Tuning a helical minibinder against a bacterial ESAT-6-like protein

The target is an ESAT-6-like protein from bacteria: MASNTVQVNYDEMTTIIKSMKSEQSEILQLTRQTKSKVDALHNNQWIGDAANKFDNEMAQRILPGMNRVASALGSAADCAQKIVNTIRDADEGTKSFFSNLG

The starting binder has 66 residues: MSIEELLRLWREALRRAKELRDEKREEYSFYREAAEDPEDRRRFEMAAEGIVYGYAARELLEELDE

This is the structural model for those sequences.
Amino acid sequence: MASNTVQVNYDEMTTIIKSMKSEQSEILQLTRQTKSKVDALHNNQWIGDAANKFDNEMAQRILPGMNRVASALGSAADCAQKIVNTIRDADEGTKSFFSNLG
Amino acid sequence: MSIEELLRLWREALRRAKELRDEKREEYSFYREAAEDPEDRRRFEMAAEGIVYGYAARELLEELDE
């Protein structure tokens, strides 16, 4: 187990990881909701040049961007977990990827 | 609600979320500095941008929901 100092840092590190996963889930849900609402508006009442521009912005930039950032949150959380594991292993006598050698 | 207004609200929400992005970039900075691989550092930058997208999407959905 980690030292008291490392335990305090581990709690904050783990909280950030959980936050990344929670935000990933929320963004994916928001992406689906946003697409559904935009599709409904487009089908029912939005026509013309302005609607086409909005639909292109949503389809080409916003929704793909939301998917990319949600994926990045998941990948960042996985990377962060690996970093935490590395630090934990270093506290047990192995070198940390942060230079603790001075 | 006009389409023009929705686009304006989306861009305004992104602008308002800039401070949140900066806070998340600082919050993630430990992990970004710890990551040696440029790909991993980019993932942390993108993760902070993702918070901005989530905020903006929530604002947009509230306007569409009325």
């Amino acid at each position: 187990m980690a030292s008291n100092t490392v335990q305090v840092n581990y709690d904050e590190m783990t909280t950030i990881i959980k936050s990344m996963k929670s935000e990933q889930s929320e963004i994916l849900q928001l992406t689906r909701q946003t697409k559904s609402k935009v599709d409904a508006l487009h089908n029912n009442q939005w026509i013309g040049d302005a609607a086409n521009k909005f639909d292109n912005e949503m389809a080409q930039r916003i929704l793909p961007g939301m998917n990319r950032v949600a994926s990045a949150l998941g990948s960042a959380a996985d990377c962060a977990q690996k970093i935490v594991n590395t630090i934990r292993d270093a506290d047990e006598g192995t070198k940390s990827f942060f230079s603790n050698l001075g | 609600m006009s389409i023009e207004e929705l686009l304006r609200l989306w861009r305004e929400a992104l602008r308002r979320a800039k401070e949140l992005r900066d806070e998340k970039r600082e919050e993630y900075s430990f992990y970004r500095e710890a990551a040696e691989d440029p790909e991993d550092r980019r993932r942390f930058e993108m993760a902070a941008e993702g918070i901005v997208y989530g905020y903006a999407a929530r604002e947009l959905l509230e306007e569409l929901d009325e």

The binder lays two helices along a mostly helical site. One end of the site holds the target's M13, I16, I17, A80, I83, V84 and I87, largely nonpolar residues. The middle includes its E23, E26 and L30, and the other end its K37, F54, E57 and a loop residue, W46.

All structures and binding outcomes here are computational predictions, and none comes from an assay. Each variant is built on the best design so far, called the reference, and compared with it. Mutations always refer to the binder.

What does L61S do? In the binder's second helix, L61 rests against the target's L30, Q33, T34 and K37. The variant is predicted to bind worse and is set aside. It has no reliable modelled pose, but serine is probably too small and polar to cover the surface that leucine does.

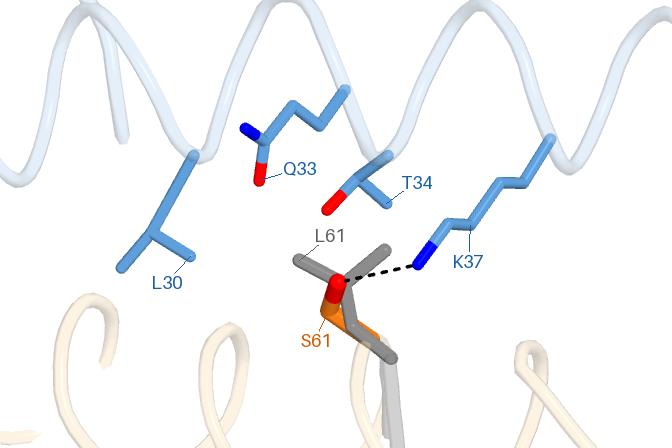
L61S near the target's L30, Q33, T34 and K37, with the old side chain in gray, the new one in orange and target residues in blue. Only one of the repeated predictions is pictured each time, with dashes for its possible hydrogen bonds; a bond that most other predictions lack is treated as absent in the text.

How do Y28M and A47V fare together? Y28, in the first helix, touches the target's I16 and M20, while A47, in the second, meets its L73. Predicted binding is far worse, and the pose becomes uncertain. Losing the ring or crowding the alanine's space could each be responsible, and this pair cannot separate them.

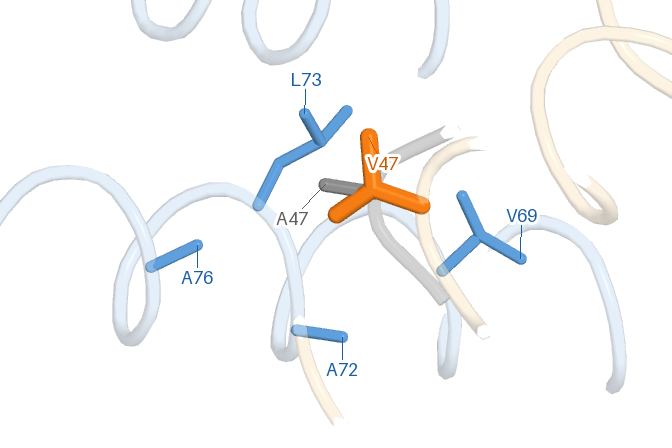
A47V beside the target's V69, A72, L73 and A76.

What about F30H? The first-helix residue F30 lies against the target's M13 and I87. This variant is predicted to bind far worse, with no dependable placement on the target. Histidine keeps a ring, but a smaller and more polar one, which likely suits those greasy neighbors poorly.

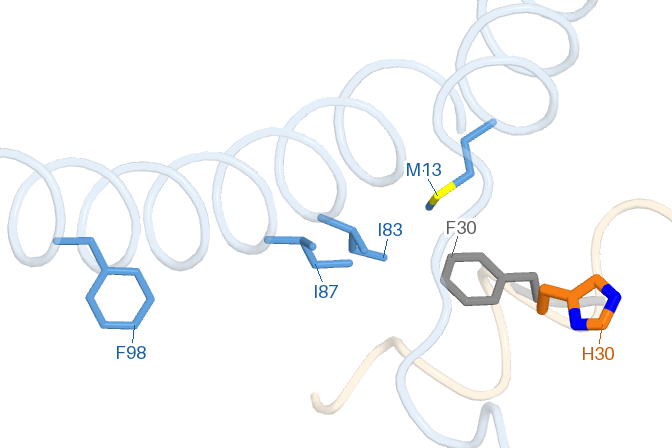
F30H with the target's M13, I83, I87 and F98.

What happens with E33Y? E33, also in the first helix, makes no consistent contact with the target. The tyrosine version is predicted to bind far worse and yields no trustworthy pose. The contacts do not explain why.

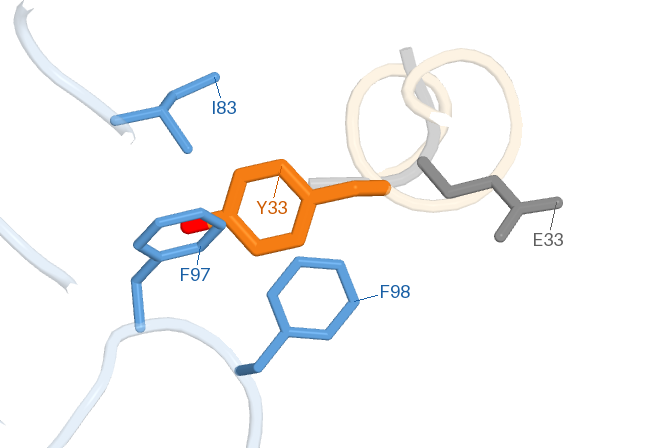
E33Y overlaid on the reference pose, near the target's I83, F97 and F98.

And if F30L is paired with E33I? These replace the ring that touches the target's M13 and I87 and the glutamate that has no steady partner. Again the prediction is far worse binding, without a reliable pose. Either mutation could be the cause, so the reference remains the starting design.

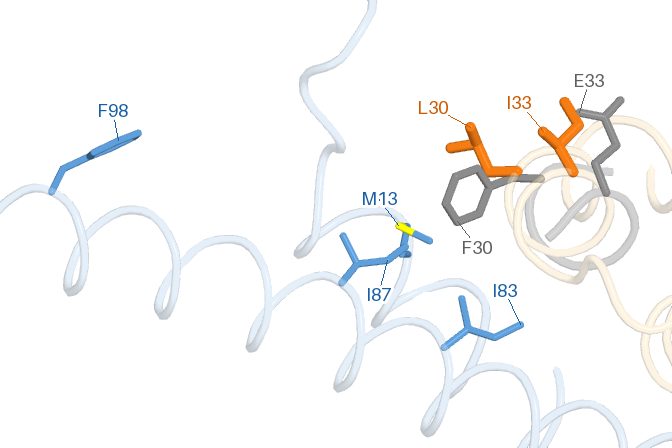
F30L and E33I with the target's M13, I83, I87 and F98.

How does Y31F compare? Y31, in the first helix, sits among the target's M13, I16, I17, A80, I83 and V84, and hydrogen-bonds to the backbone of M13. The variant is predicted to bind better and becomes the reference. F31 keeps the same neighbors without the hydrogen bond, while the binder's L6 slips off the target's F54. In so nonpolar a pocket, burying a hydroxyl may cost more than its bond repays.

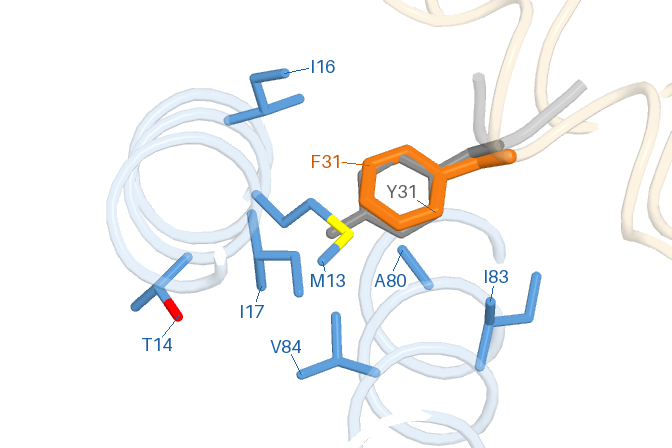
Y31F among the target's M13, T14, I16, I17, A80, I83 and V84.

What does F30R do on this background? F30 still contacts the target's M13 and I87. With arginine, the design is predicted to bind worse. R30 finds no lasting partner, although the binder's F44 picks up the target's I83. A charged side chain seems a poor substitute on this hydrophobic patch, and F30 stays.

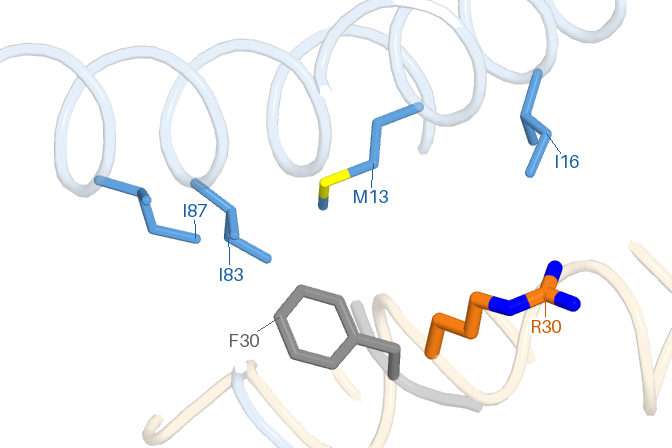
F30R near the target's M13, I16, I83 and I87.

What comes of combining L6A and L7Q? Near the start of the first helix, L6 now has no steady target contact, and L7 touches the target's F54. The pair is predicted to bind better, and both mutations are carried forward. A6 meets the target's W46, and Q7 keeps F54. The binder's W10 also reaches F54, and backbone hydrogen bonds link its M1 to the target's W46 and its L64 to the target's K37. Contacts with the target's A50, V69 and L30 are lost. This end may settle more closely, though neither mutation can be credited alone.

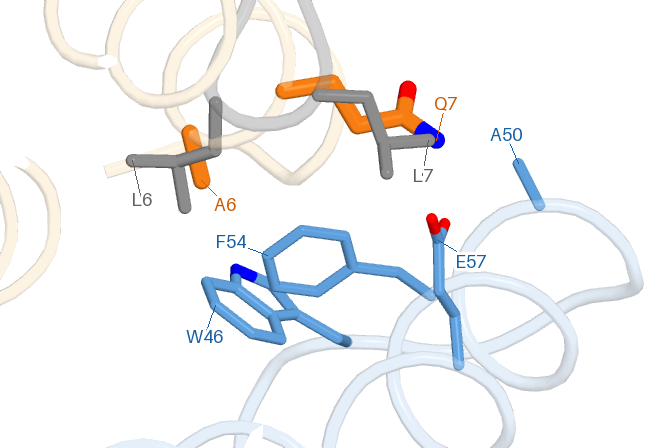
L6A and L7Q with the target's W46, A50, F54 and E57.

How does L61S behave in this reference? Here L61 leans on the target's Q33 and K37. Once more the serine variant is predicted to bind worse and is dropped. S61 hydrogen-bonds to K37, including through the backbone, and the binder's K24 gains a salt bridge to the target's E23, but the backbone bond from the binder's L64 to K37 disappears. The new polar contacts apparently do not replace leucine's packing.

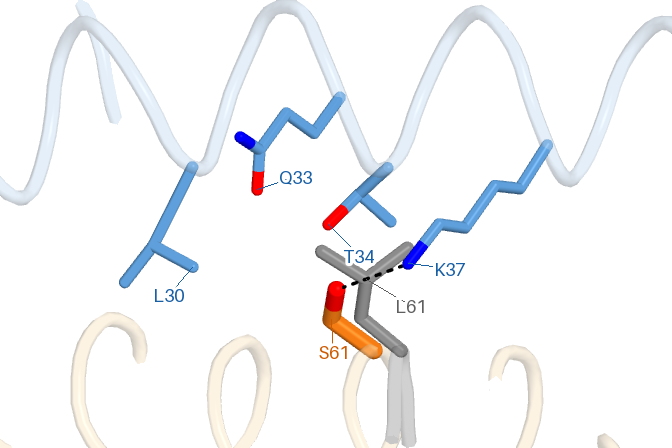
L61S beside the target's L30, Q33, T34 and K37.

What is the effect of F31L? F31 occupies the pocket formed by the target's M13, I16, I17, A80, I83 and V84. Leucine is predicted to bind worse there. It retains M13, A80 and I83 but no longer reaches I16, I17 or V84, which suggests that it underfills the pocket.

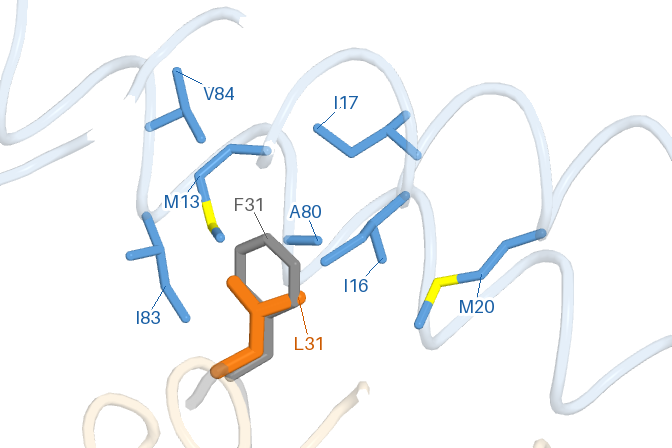
F31L among the target's M13, I16, I17, M20, A80, I83 and V84.

What about G54R? In the second helix, G54 only grazes the target's I27, L30 and M66. The variant is predicted to bind better and takes over as the reference. R54 lies along the target's E23, E26 and L30 and forms a salt bridge with E26. The binder's I51 gains a backbone hydrogen bond to E23, while its W10 and A57 let go of the target's F54 and M66, respectively. Arginine plausibly fills vacant space and matches the local negative charge, and it also favors a helix more than glycine does.

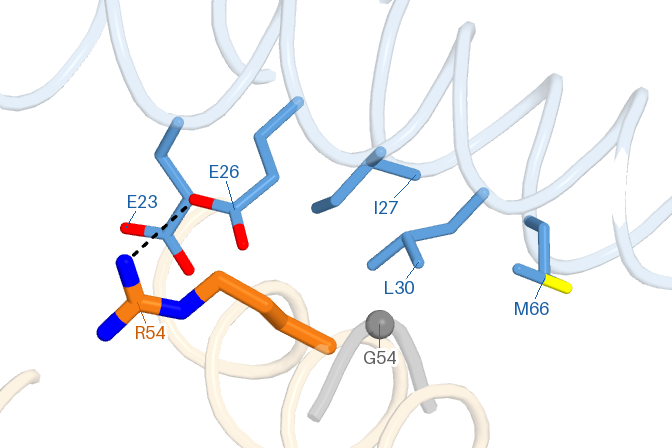
G54R with the target's E23, E26, I27, L30 and M66.

How does F31I fare? It replaces the ring in the pocket between the target's M13, I16, I17, A80, I83 and V84. Binding is predicted to be far worse. I31 touches only M13, I16 and A80, and the binder's neighboring F30 loses the target's I87. A short, branched side chain probably cannot fill the space a flat ring does.

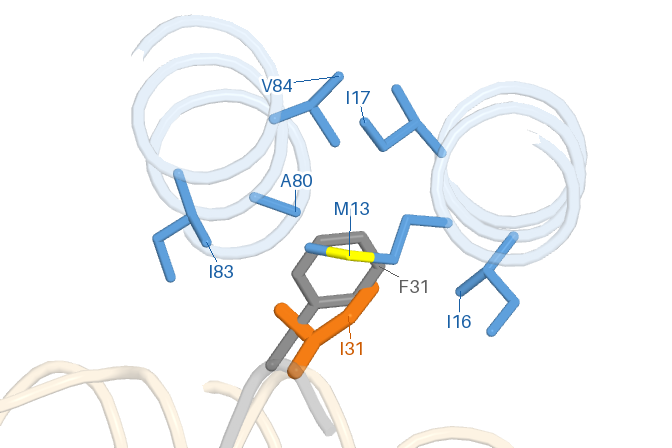
F31I among the target's M13, I16, I17, A80, I83 and V84.

What does E27A do? E27, in the first helix, rests on the target's I16. Predicted binding is about the same, so the reference keeps E27. Alanine just brushes I16, suggesting that this contact contributes little.

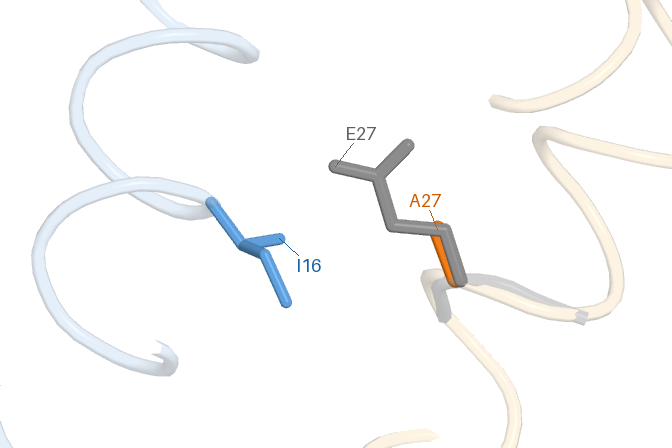
E27A next to the target's I16.

What happens with F31W? Phenylalanine's partners are again the target's M13, I16, I17, A80, I83 and V84. The tryptophan variant is predicted to bind far worse. Yet W31 keeps all of them, adds the target's M20 and hydrogen-bonds to the backbone of A80. The contacts alone do not explain this, though the larger ring may strain the pocket or bury its polar nitrogen at a cost.

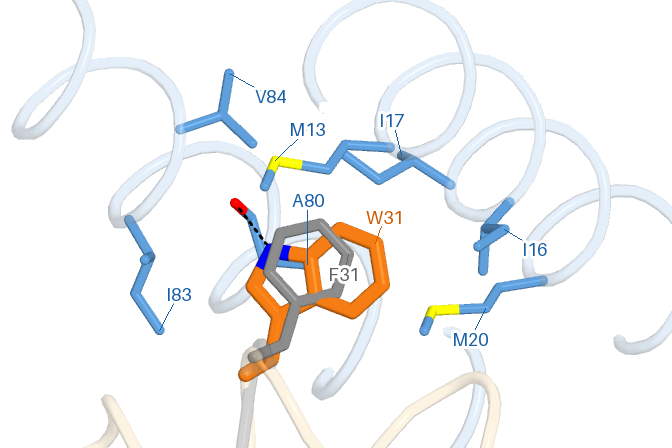
F31W among the target's M13, I16, I17, M20, A80, I83 and V84.

And I3A? At the start of the first helix, I3 contacts the target's W46, A50, A51 and F54. This variant is predicted to bind better and becomes the reference. A3 keeps W46 and A51, the binder's A6 now reaches the target's F54, and Q7 hydrogen-bonds to the target's E57. Farther off, the binder's M46 loses the target's R68. Removing bulk may let the helix sit closer.

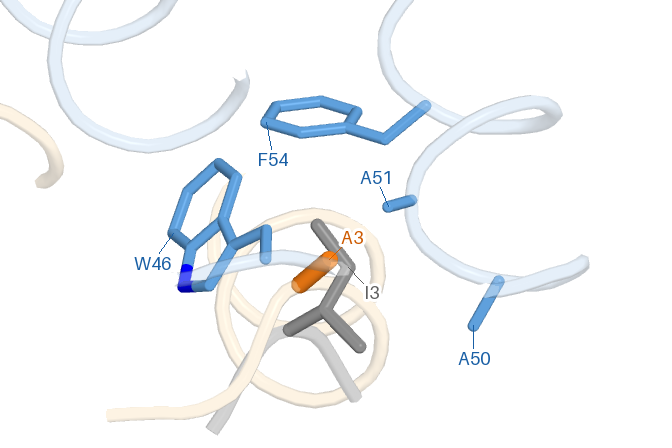
I3A with the target's W46, A50, A51 and F54.

How does L64Y compare? Near the end of the second helix, L64 nestles against the target's K37, L41 and W46. With tyrosine, the binder is predicted to bind far worse, and L64 stays. Y64 has the same partners, and the binder's E4 gains the target's A50, so the contacts give no clear reason. The ring may simply be too bulky.

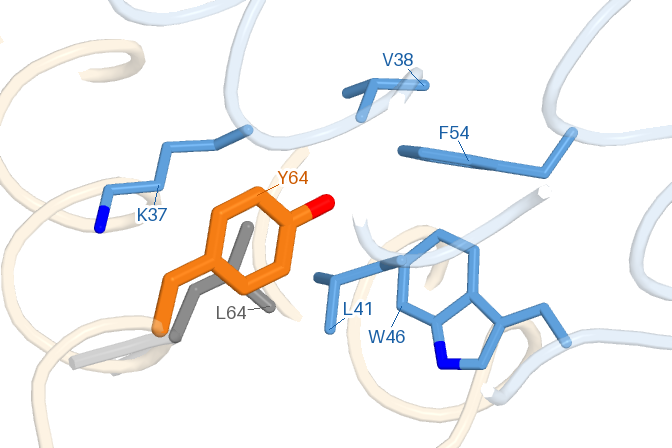
L64Y near the target's K37, V38, L41, W46 and F54.

The best design overall carries I3A, L6A, L7Q, Y31F and G54R. It has a confidently modelled interface and is predicted to bind far better than the start: MSAEEAQRLWREALRRAKELRDEKREEYSFFREAAEDPEDRRRFEMAAEGIVYRYAARELLEELDE

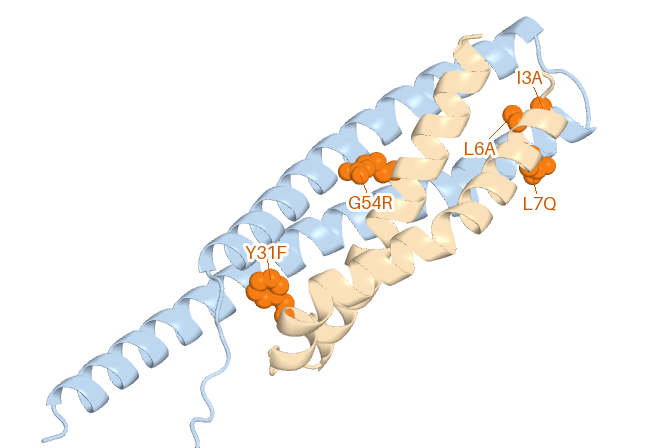
The final complex, with the target in pale blue, the binder in pale orange and side chains that differ from the start as orange spheres.

For this target, the predictions favor phenylalanine at binder position 31, in the pocket around the target's I17, A80 and V84, over tyrosine, tryptophan, leucine or isoleucine. They also favor keeping F30 against the target's M13 and I87 rather than a polar or charged residue. Near the target's E26 they prefer arginine to glycine at binder position 54, alongside the existing R58. Near the target's W46 and F54 they favor alanine at binder position 3, and A6 with Q7 as a pair.

The binder's F44 and Y53 supply further packing, and its R11 and D65 pair with the target's E57 and K37, though none of these was varied. The predictions support keeping leucine at binder positions 61 and 64 and avoiding E33Y or the combination of Y28M and A47V, while position 27 tolerates alanine. Overall they favor side chains whose size and polarity match their surroundings, since an extra hydrogen bond or contact does not by itself improve predicted binding.